Designing a minibinder against a bacterial YbhB/YbcL family protein

The binder covers a surface built mostly from loops on this bacterial YbhB/YbcL family Raf kinase inhibitor-like protein. Methionines, prolines and a phenylalanine lie among glycines there, with charged side chains around them. The binder is a 68-residue pair of helices joined by a loop. All structures and effects on binding described here are computed, not measured, and may be mistaken.

Target sequence: MLVVAAQGLLIGALARADSDFRLTSPAFNPGAPIPTNFSCTAGDHSPALAWSGAPAGTKSFALIVEDPDAPMGTFVHWVVFNLPAGASGIATDAPKTPRLADGATQGSNGMGAIGYKGPCPPPGKTHHYHFELFALDTTLEVPPAVDAASLRAAMQNHVKASAELVGTFER

Starting binder: MPDKKDILEELKDFLDMMLEFMKDFIREMKEEGGEGGPSETEEKRMRAFLKMMLKNIQKFLKKIEKRQ

This is the structural model for those sequences.
């Protein structure tokens, strides 16, 4: 009877079966338009985000929002890090301050400002805005106003899982 | 010929985006500014903004150069 031998193979399979890490927004469905409220035409208010399914051992989260369609190359719209391990979202219209109420820290966007910059594509052009959420095995000791490239470097070898939400915008 | 985008269209798209960044920045400075000119903090913000505008121009130029 070969039943006992099969259980040893399941240990290898368990190492691959754990990714339920999901990022959503109540403001828009994946692939759908981001409402105008959250754009450069209506005051650059950030949309609410929600997530679930972070791996065990997550110590913090980081968020990078980017537009790879921008004419100068990838443009960074939002950088957030050290979101607490217990966090499951960010509320609508995060203040544009170095520190958030839950203890998270905001970095610099592609224009060097703290916090969220809304979608602002050339008129008549649809761009894709990637909300990338990272579950990290550590908190990060980087200063406020860090740029996305420096944050990605600091996260290297600490990312346990990632999730992505893509929205569109055209004006 | 499908999907050809010439350098002039890319330049137009770049300038359209940069113009919106400038309009947003000017609006924000006017909302914070008072009579008698900008404060030291406002001057630092203007310099930082212009530096980032230059950086975005340099990114665009680098992208255009790679097209050759």
């Amino acid at each position: 009877m070969l039943v006992v031998a099969a259980q040893g193979l399941l240990i290898g399979a368990l190492a691959r079966a754990d990714s339920d890490f999901r990022l959503t927004s109540p403001a828009f469905n994946p692939g759908a338009p981001i409402p105008t409220n959250f754009s450069c035409t209506a005051g650059d208010h950030s949309p609410a985000l929600a997530w679930s399914g972070a791996p065990a051992g997550t110590k913090s989260f980081a968020l990078i929002v980017e537009d790879p369609d921008a004419p100068m190359g990838t443009f960074v719209h939002w950088v957030v890090f050290n979101l607490p391990a217990g966090a499951s979202g960010i509320a609508t219209d995060a203040p544009k301050t170095p520190r958030l109420a839950d203890g998270a820290t905001q970095g610099s966007n592609g224009m060097g400002a703290i916090g969220y910059k809304g979608p602002c594509p050339p008129p008549g052009k649809t761009h894709h805005y990637h909300f990338e959420l990272f579950a990290l095995d550590t908190t990060l000791e980087v200063p406020p106003a860090v740029d996305a490239a420096s944050l990605r470097a600091a996260m290297q070898n600490h990312v346990k899982a990632s999730a992505e939400l893509v929205g569109t915008f055209e004006r | 010929m499908p999907d050809k985008k010439d350098i002039l269209e890319e330049l137009k798209d770049f300038l359209d985006m940069m113009l919106e960044f400038m309009k947003d920045f000017i609006r924000e400075m006017k909302e914070e500014g008072g009579e008698g000119g900008p404060s030291e903090t406002e001057e630092k913000r203007m310099r930082a903004f212009l530096k980032m505008m230059l950086k975005n121009i340099q990114k665009f130029l680098k992208k255009i150069e790679k097209r050759q």

Every replacement is in the binder, and the residues it touches belong to the target. Each mutant is built on the current lead, initially the starting design, and compared with it.

The first mutant combines F14Y and K59Q. The binder's Phe14, in the first helix, rests on the target's Pro71 and Met72, while Lys59, in the second, touches Met72 and hydrogen-bonds to the Thr74 backbone. It ranks far worse. Tyr14 keeps both partners, but Gln59 loses the hydrogen bond and only grazes Met72. The tyrosine hydroxyl may suit this nonpolar spot poorly, though the two effects cannot be separated.

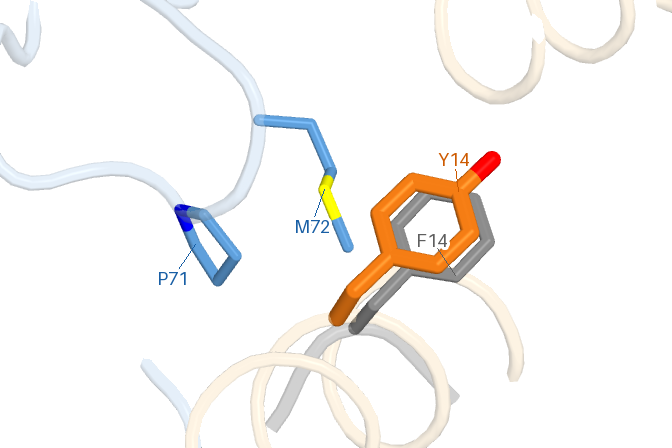
F14Y beside the target's Pro71 and Met72, with the old side chain gray, the new one orange and target residues blue. Only one of the repeated predictions is pictured each time, with dashes for its possible hydrogen bonds; the text counts only contacts that most of the models share.

D13Y and N56W replace Asp13, which lies against the target's Pro71 and Pro122 and forms a salt bridge with Lys125, and Asn56, which hydrogen-bonds to the Gly110 backbone. The result ranks worse. Tyr13 gains a hydrogen bond to His127, and Trp56 reaches Met72, Phe75 and Met111. However, both original polar links disappear, as does the bridge from the binder's Glu9 to Lys125, and the added packing apparently cannot compensate.

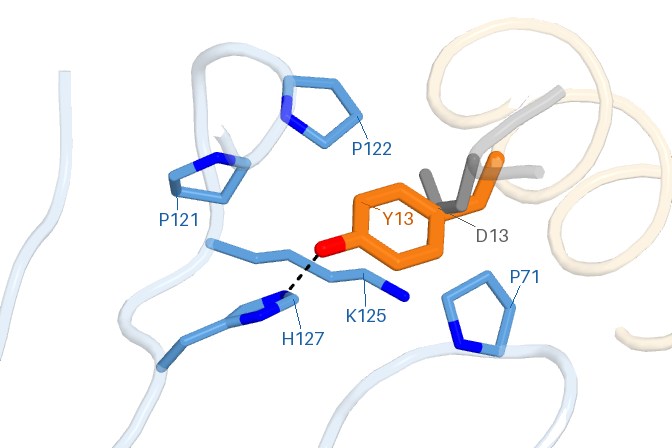
D13Y with the target's Pro71, Pro121, Pro122, Lys125 and His127.

Next, F14Y is paired with M17Y. Phe14 shares the target's Pro71 and Met72 with Met17, which also touches Ala70 and Pro122. This mutant ranks far worse. Tyr17 extends to Phe75 and His127, but Tyr14 leaves Pro71 and the Glu9 salt bridge breaks. Two bulkier, more polar side chains may displace the helix, and F14Y is common to both large setbacks so far.

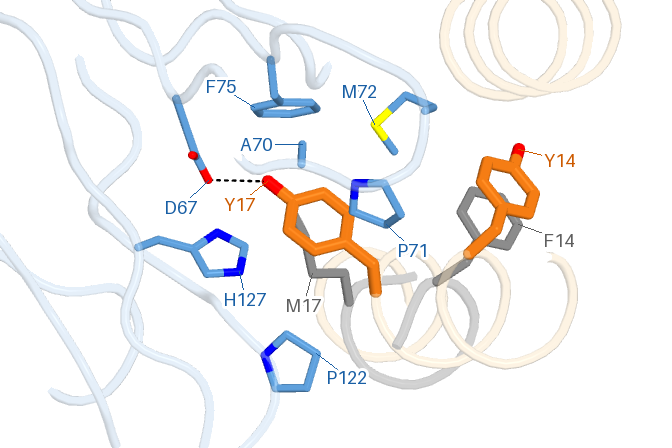
M17Y and F14Y with the target's Asp67, Ala70, Pro71, Met72, Phe75, Pro122 and His127.

D13N, F14L and F21Y alter Asp13 at its salt bridge, Phe14 on the Pro71 loop, and Phe21, which contacts the target's Phe75, Met111 and Lys117. Together they rank far worse, and no reliable binding arrangement is predicted. Losing the charge at 13 or the ring at 14 could be responsible.

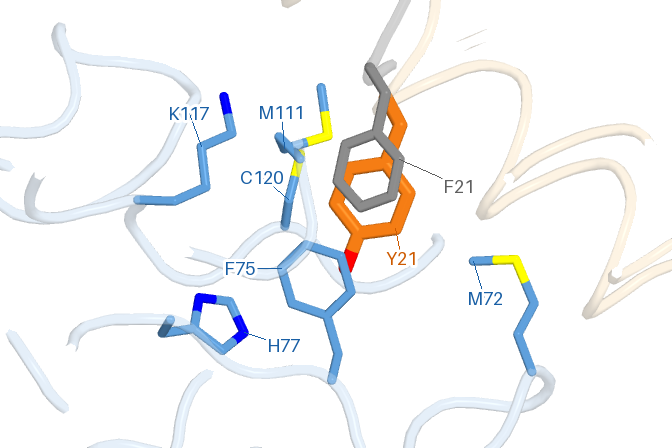
F21Y with the target's Met72, Phe75, His77, Met111, Lys117 and Cys120.

Another mutant carries E20K, N56K and F60L. Glu20 touches the target's Cys120 and pairs with Arg171, Asn56 bonds to Gly110, and Phe60 covers Met72. It ranks far worse, with its placement on the target uncertain. Lys20 would put a positive charge near Arg171, but the changes in the second helix may matter as much.

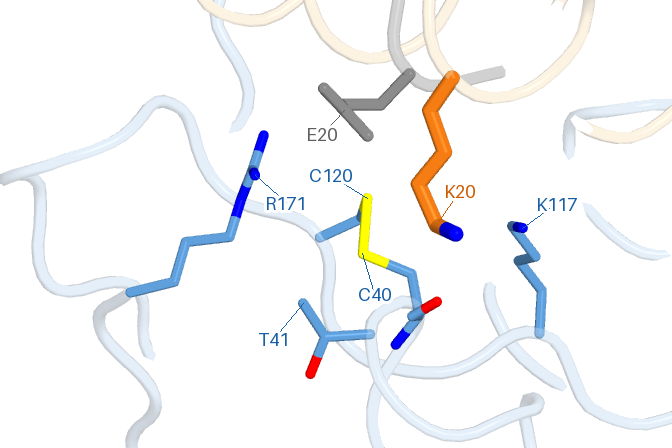
E20K, laid onto the earlier design's pose, with the target's Cys40, Thr41, Lys117, Cys120 and Arg171.

K5W changes a lysine with no consistent target contact, and F21Y again changes the ring against Phe75, Met111 and Lys117. The ranking is about the same. Trp5 finds no steady partner, while Tyr21 keeps the old contacts and adds Cys120. Tyrosine seems tolerated here, which shifts suspicion for the earlier D13N, F14L and F21Y result toward positions 13 and 14.

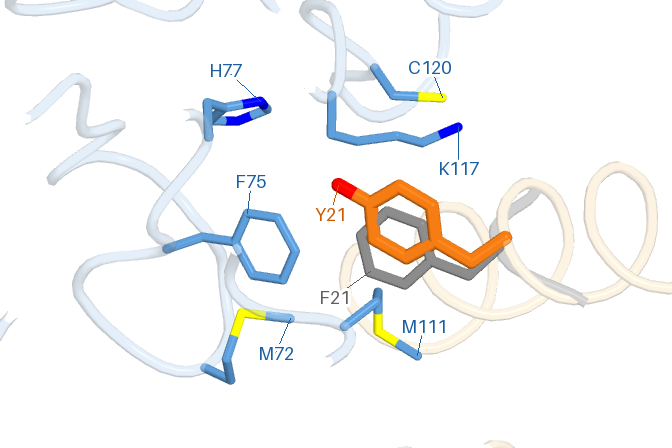
F21Y among the target's Met72, Phe75, His77, Met111, Lys117 and Cys120.

E10I and F49L replace Glu10, which just brushes the target's Pro71, and Phe49, which lies on Met111 from the second helix. The pair ranks far worse and yields no dependable model of the complex. Leucine may be too small to cover Met111 or to support the helices as the ring does.

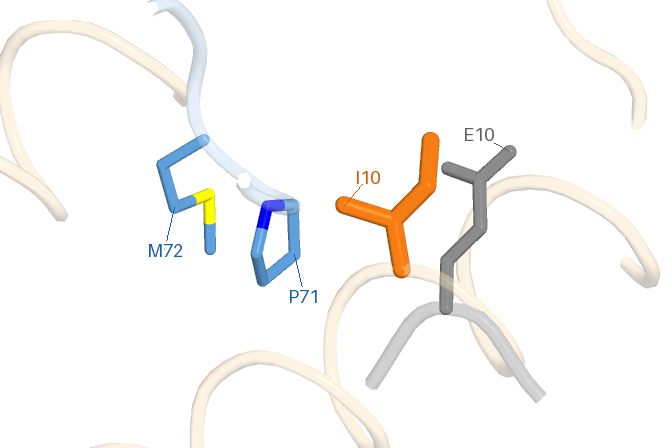
E10I near the target's Pro71 and Met72.

E10L and F21L put leucines in place of Glu10, at the edge of the target's Pro71, and Phe21, against Phe75, Met111 and Lys117. This mutant ranks better and becomes the current lead, so both replacements carry forward. Leu10 sits properly on Pro71, and Leu21 adds Cys120 to its predecessor's partners. The binder's Arg27 gains a hydrogen bond to the target's Cys40 backbone, and Glu28 a salt bridge to Lys117. A nonpolar side chain plausibly suits the proline ring, and the smaller residue at 21 may let the helix settle closer, but neither is tested alone.

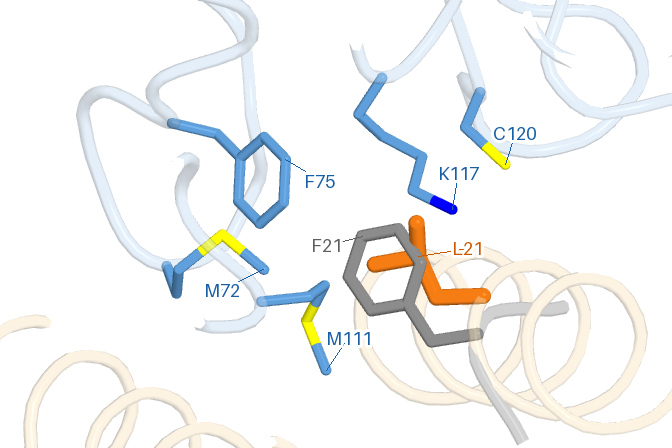
F21L with the target's Met72, Phe75, Met111, Lys117 and Cys120.

R27Y and K59R change two residues that bond to target backbone, Arg27 at Cys40 and Lys59 at Thr74. The mutant ranks level with the current lead and is not kept. Tyr27 has no lasting contact, whereas Arg59 preserves both the Thr74 bond and the contact with Met72. The Cys40 bond therefore looks dispensable.

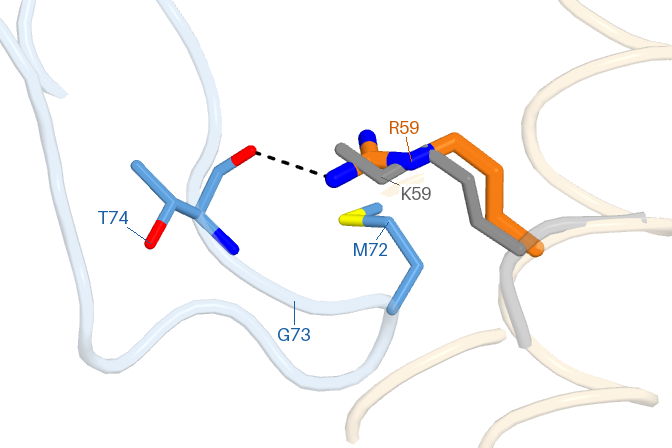
K59R with the target's Met72, Gly73 and Thr74.

D16I replaces an aspartate beside the target's Pro122 and Pro123, and R27L replaces the arginine bonded to Cys40. The ranking hardly moves. Ile16 retains only Pro122, and Leu27 makes no steady contact. These positions seem too peripheral for extra hydrophobicity to help.

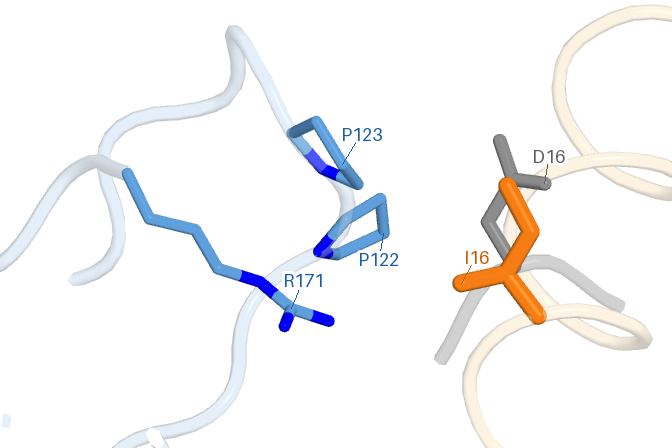
D16I with the target's Pro122, Pro123 and Arg171.

L10I and A48V exchange Leu10, on the target's Pro71, and Ala48, which skims Met111 and Gly112. This mutant ranks alongside the current lead. Ile10 mostly withdraws from Pro71 while Val48 meets Gly112, so a small loss and gain may cancel. Since isoleucine is tolerated here, F49L is the likelier cause of the earlier drop with E10I.

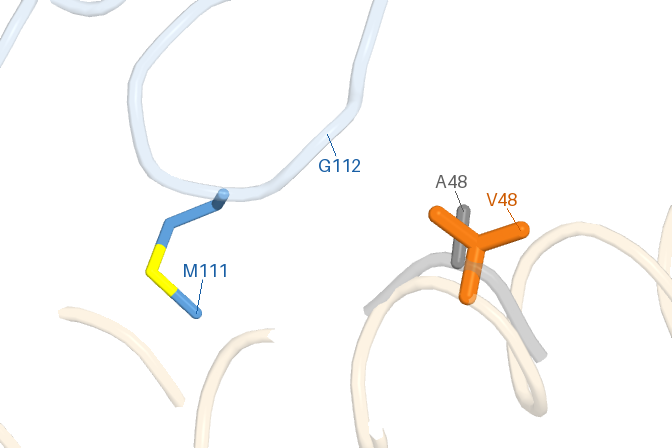
A48V beside the target's Met111 and Gly112.

D13V, L21Q and K59R come together next. Asp13 pairs with the target's Lys125, Leu21 touches Phe75, Met111, Lys117 and Cys120, and Lys59 bonds to Thr74. The combination ranks far worse, and the prediction settles on no clear position for the binder. Arg59 was tolerated before, so the likely causes are the lost charge at 13 and a polar amide against Phe75 and Met111.

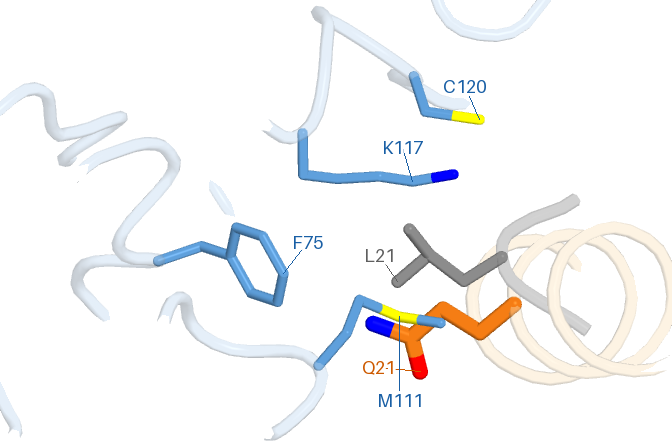
L21Q with the target's Phe75, Met111, Lys117 and Cys120.

M17F, A48R and M52A span both helices. In the current lead, Met17 touches the target's Ala70, Pro71, Met72, Phe75 and Pro122, Ala48 skims Met111 and Gly112, and Met52 lies on Gly110 and Met111. The mutant ranks better and takes over as the current lead with all three replacements. Phe17 keeps its partners except Pro122, and Ala52 still touches Met111. Arg48 and the binder's existing Arg45 both hydrogen-bond to the Gly112 backbone. The hydroxyl-free ring may fit the nonpolar patch well, and trimming residue 52 may help the arginines reach the loop, but the credit cannot be divided.

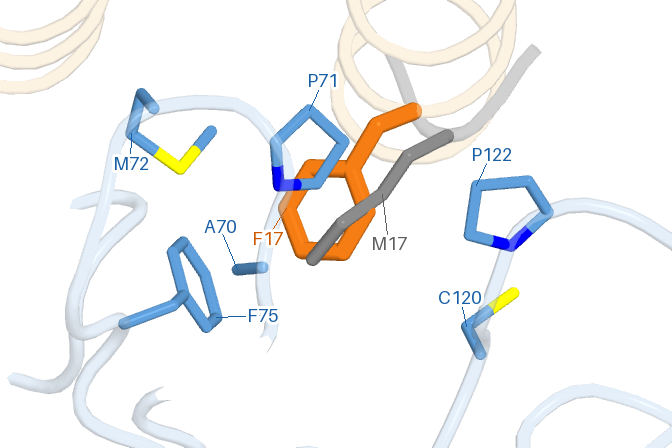
M17F with the target's Ala70, Pro71, Met72, Phe75, Cys120 and Pro122.

E20H and K59Q replace Glu20, paired with the target's Arg171, and Lys59, bonded to Thr74. There is no appreciable change in rank. His20 gives up the salt bridge but touches the target's Cys40 and Cys120 and hydrogen-bonds to Lys117, which may compensate. Gln59 keeps the Thr74 bond this time. Its tolerance points toward F14Y as the problem in the first mutant, although the background differs.

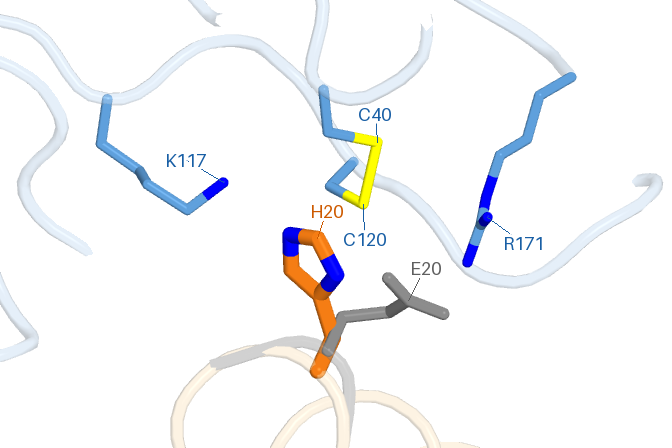
E20H with the target's Cys40, Lys117, Cys120 and Arg171.

R45Y and K59R alter Arg45, which bonds to the target's Gly112 and touches Ala113, and Lys59, on Met72 and Thr74. This mutant ranks worse. Arg59 again keeps its contacts, but Tyr45 loses hold of the loop, and the binder's Asp13 slips off Pro71 and Pro122. The loss of Arg45 is the more probable cause.

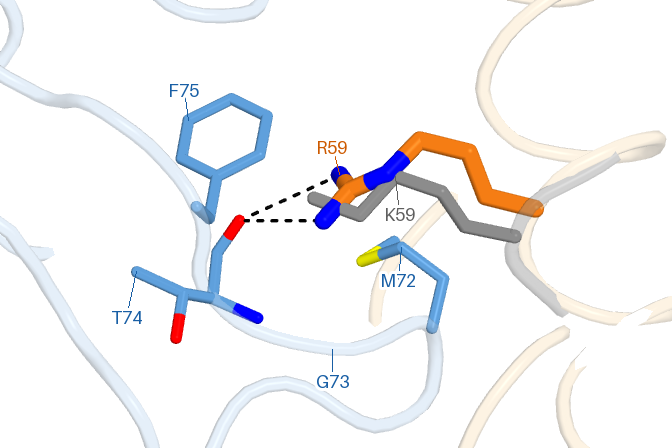
K59R with the target's Met72, Gly73, Thr74 and Phe75.

F17E, P38D and R48Y replace Phe17 on the patch around the target's Met72, Pro38 in the binder's loop against Pro98, and Arg48 at Gly112. They rank far worse, and no trustworthy bound structure emerges. Burying a carboxylate in the nonpolar patch is probably costly, though the other replacements may contribute.

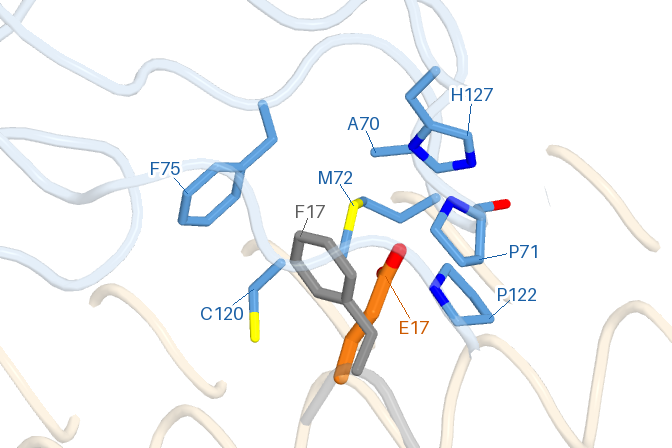
F17E, laid onto the earlier design's pose, with the target's Ala70, Pro71, Met72, Phe75, Cys120, Pro122 and His127.

P38E, R45K and N56S change Pro38 on the target's Pro98, Arg45 at Gly112 and Ala113, and Asn56, which touches Met72 and bonds to Gly110. The mutant ranks worse. Glu38 and Lys45 make no stable contacts, and Ser56 keeps Met72 but loses the hydrogen bond. Serine is probably too short, and positive charge alone does not seem to reproduce the arginine's hold.

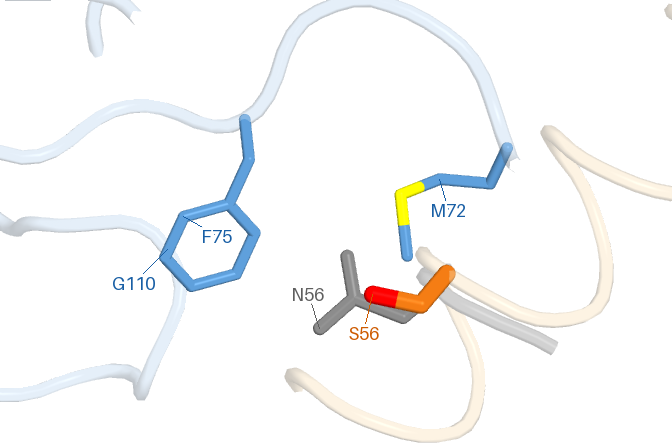
N56S with the target's Met72, Phe75 and Gly110.

The best design overall carries E10L, M17F, F21L, A48R and M52A. It ranks far better than the start, and its interface is predicted with confidence.

Final binder: MPDKKDILELLKDFLDFMLELMKDFIREMKEEGGEGGPSETEEKRMRRFLKAMLKNIQKFLKKIEKRQ

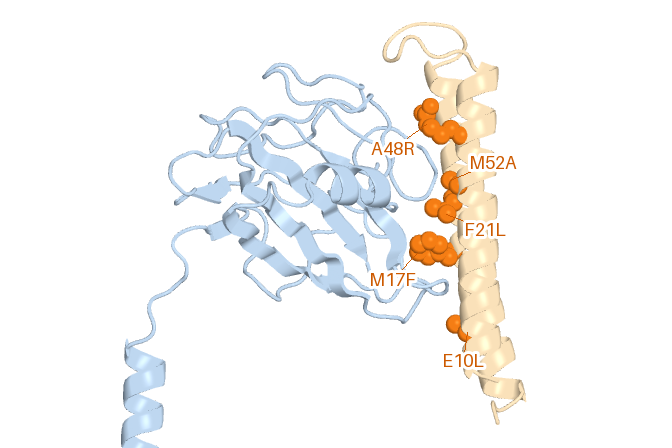
The final complex, with the target pale blue, the binder pale orange and side chains that differ from the start as orange spheres.

The predictions favor nonpolar cover for the target's Pro71, Met72, Phe75 and Met111. The binder supplies it with phenylalanines at 14, 17, 49 and 60 and leucines at 10 and 21, with alanine sufficient at 52. Around that core, they favor Asp13 facing Lys125, Asn56 bonding to the Gly110 backbone, and arginines at 45 and 48 reaching Gly112. Position 59 accepts lysine, arginine or glutamine when the Thr74 bond survives, position 20 accepts glutamate or histidine, and 5, 16 and 27 appear permissive.

Because every mutant combines replacements, the warnings are inferences. The predictions argue against tyrosine at 14, shrinking the rings at 14, 49 or 60, a charge at 17, an amide at 21 and lysine facing Arg171. They also disfavor giving up the polar links at 13, 45 and 56, even in exchange for more packing.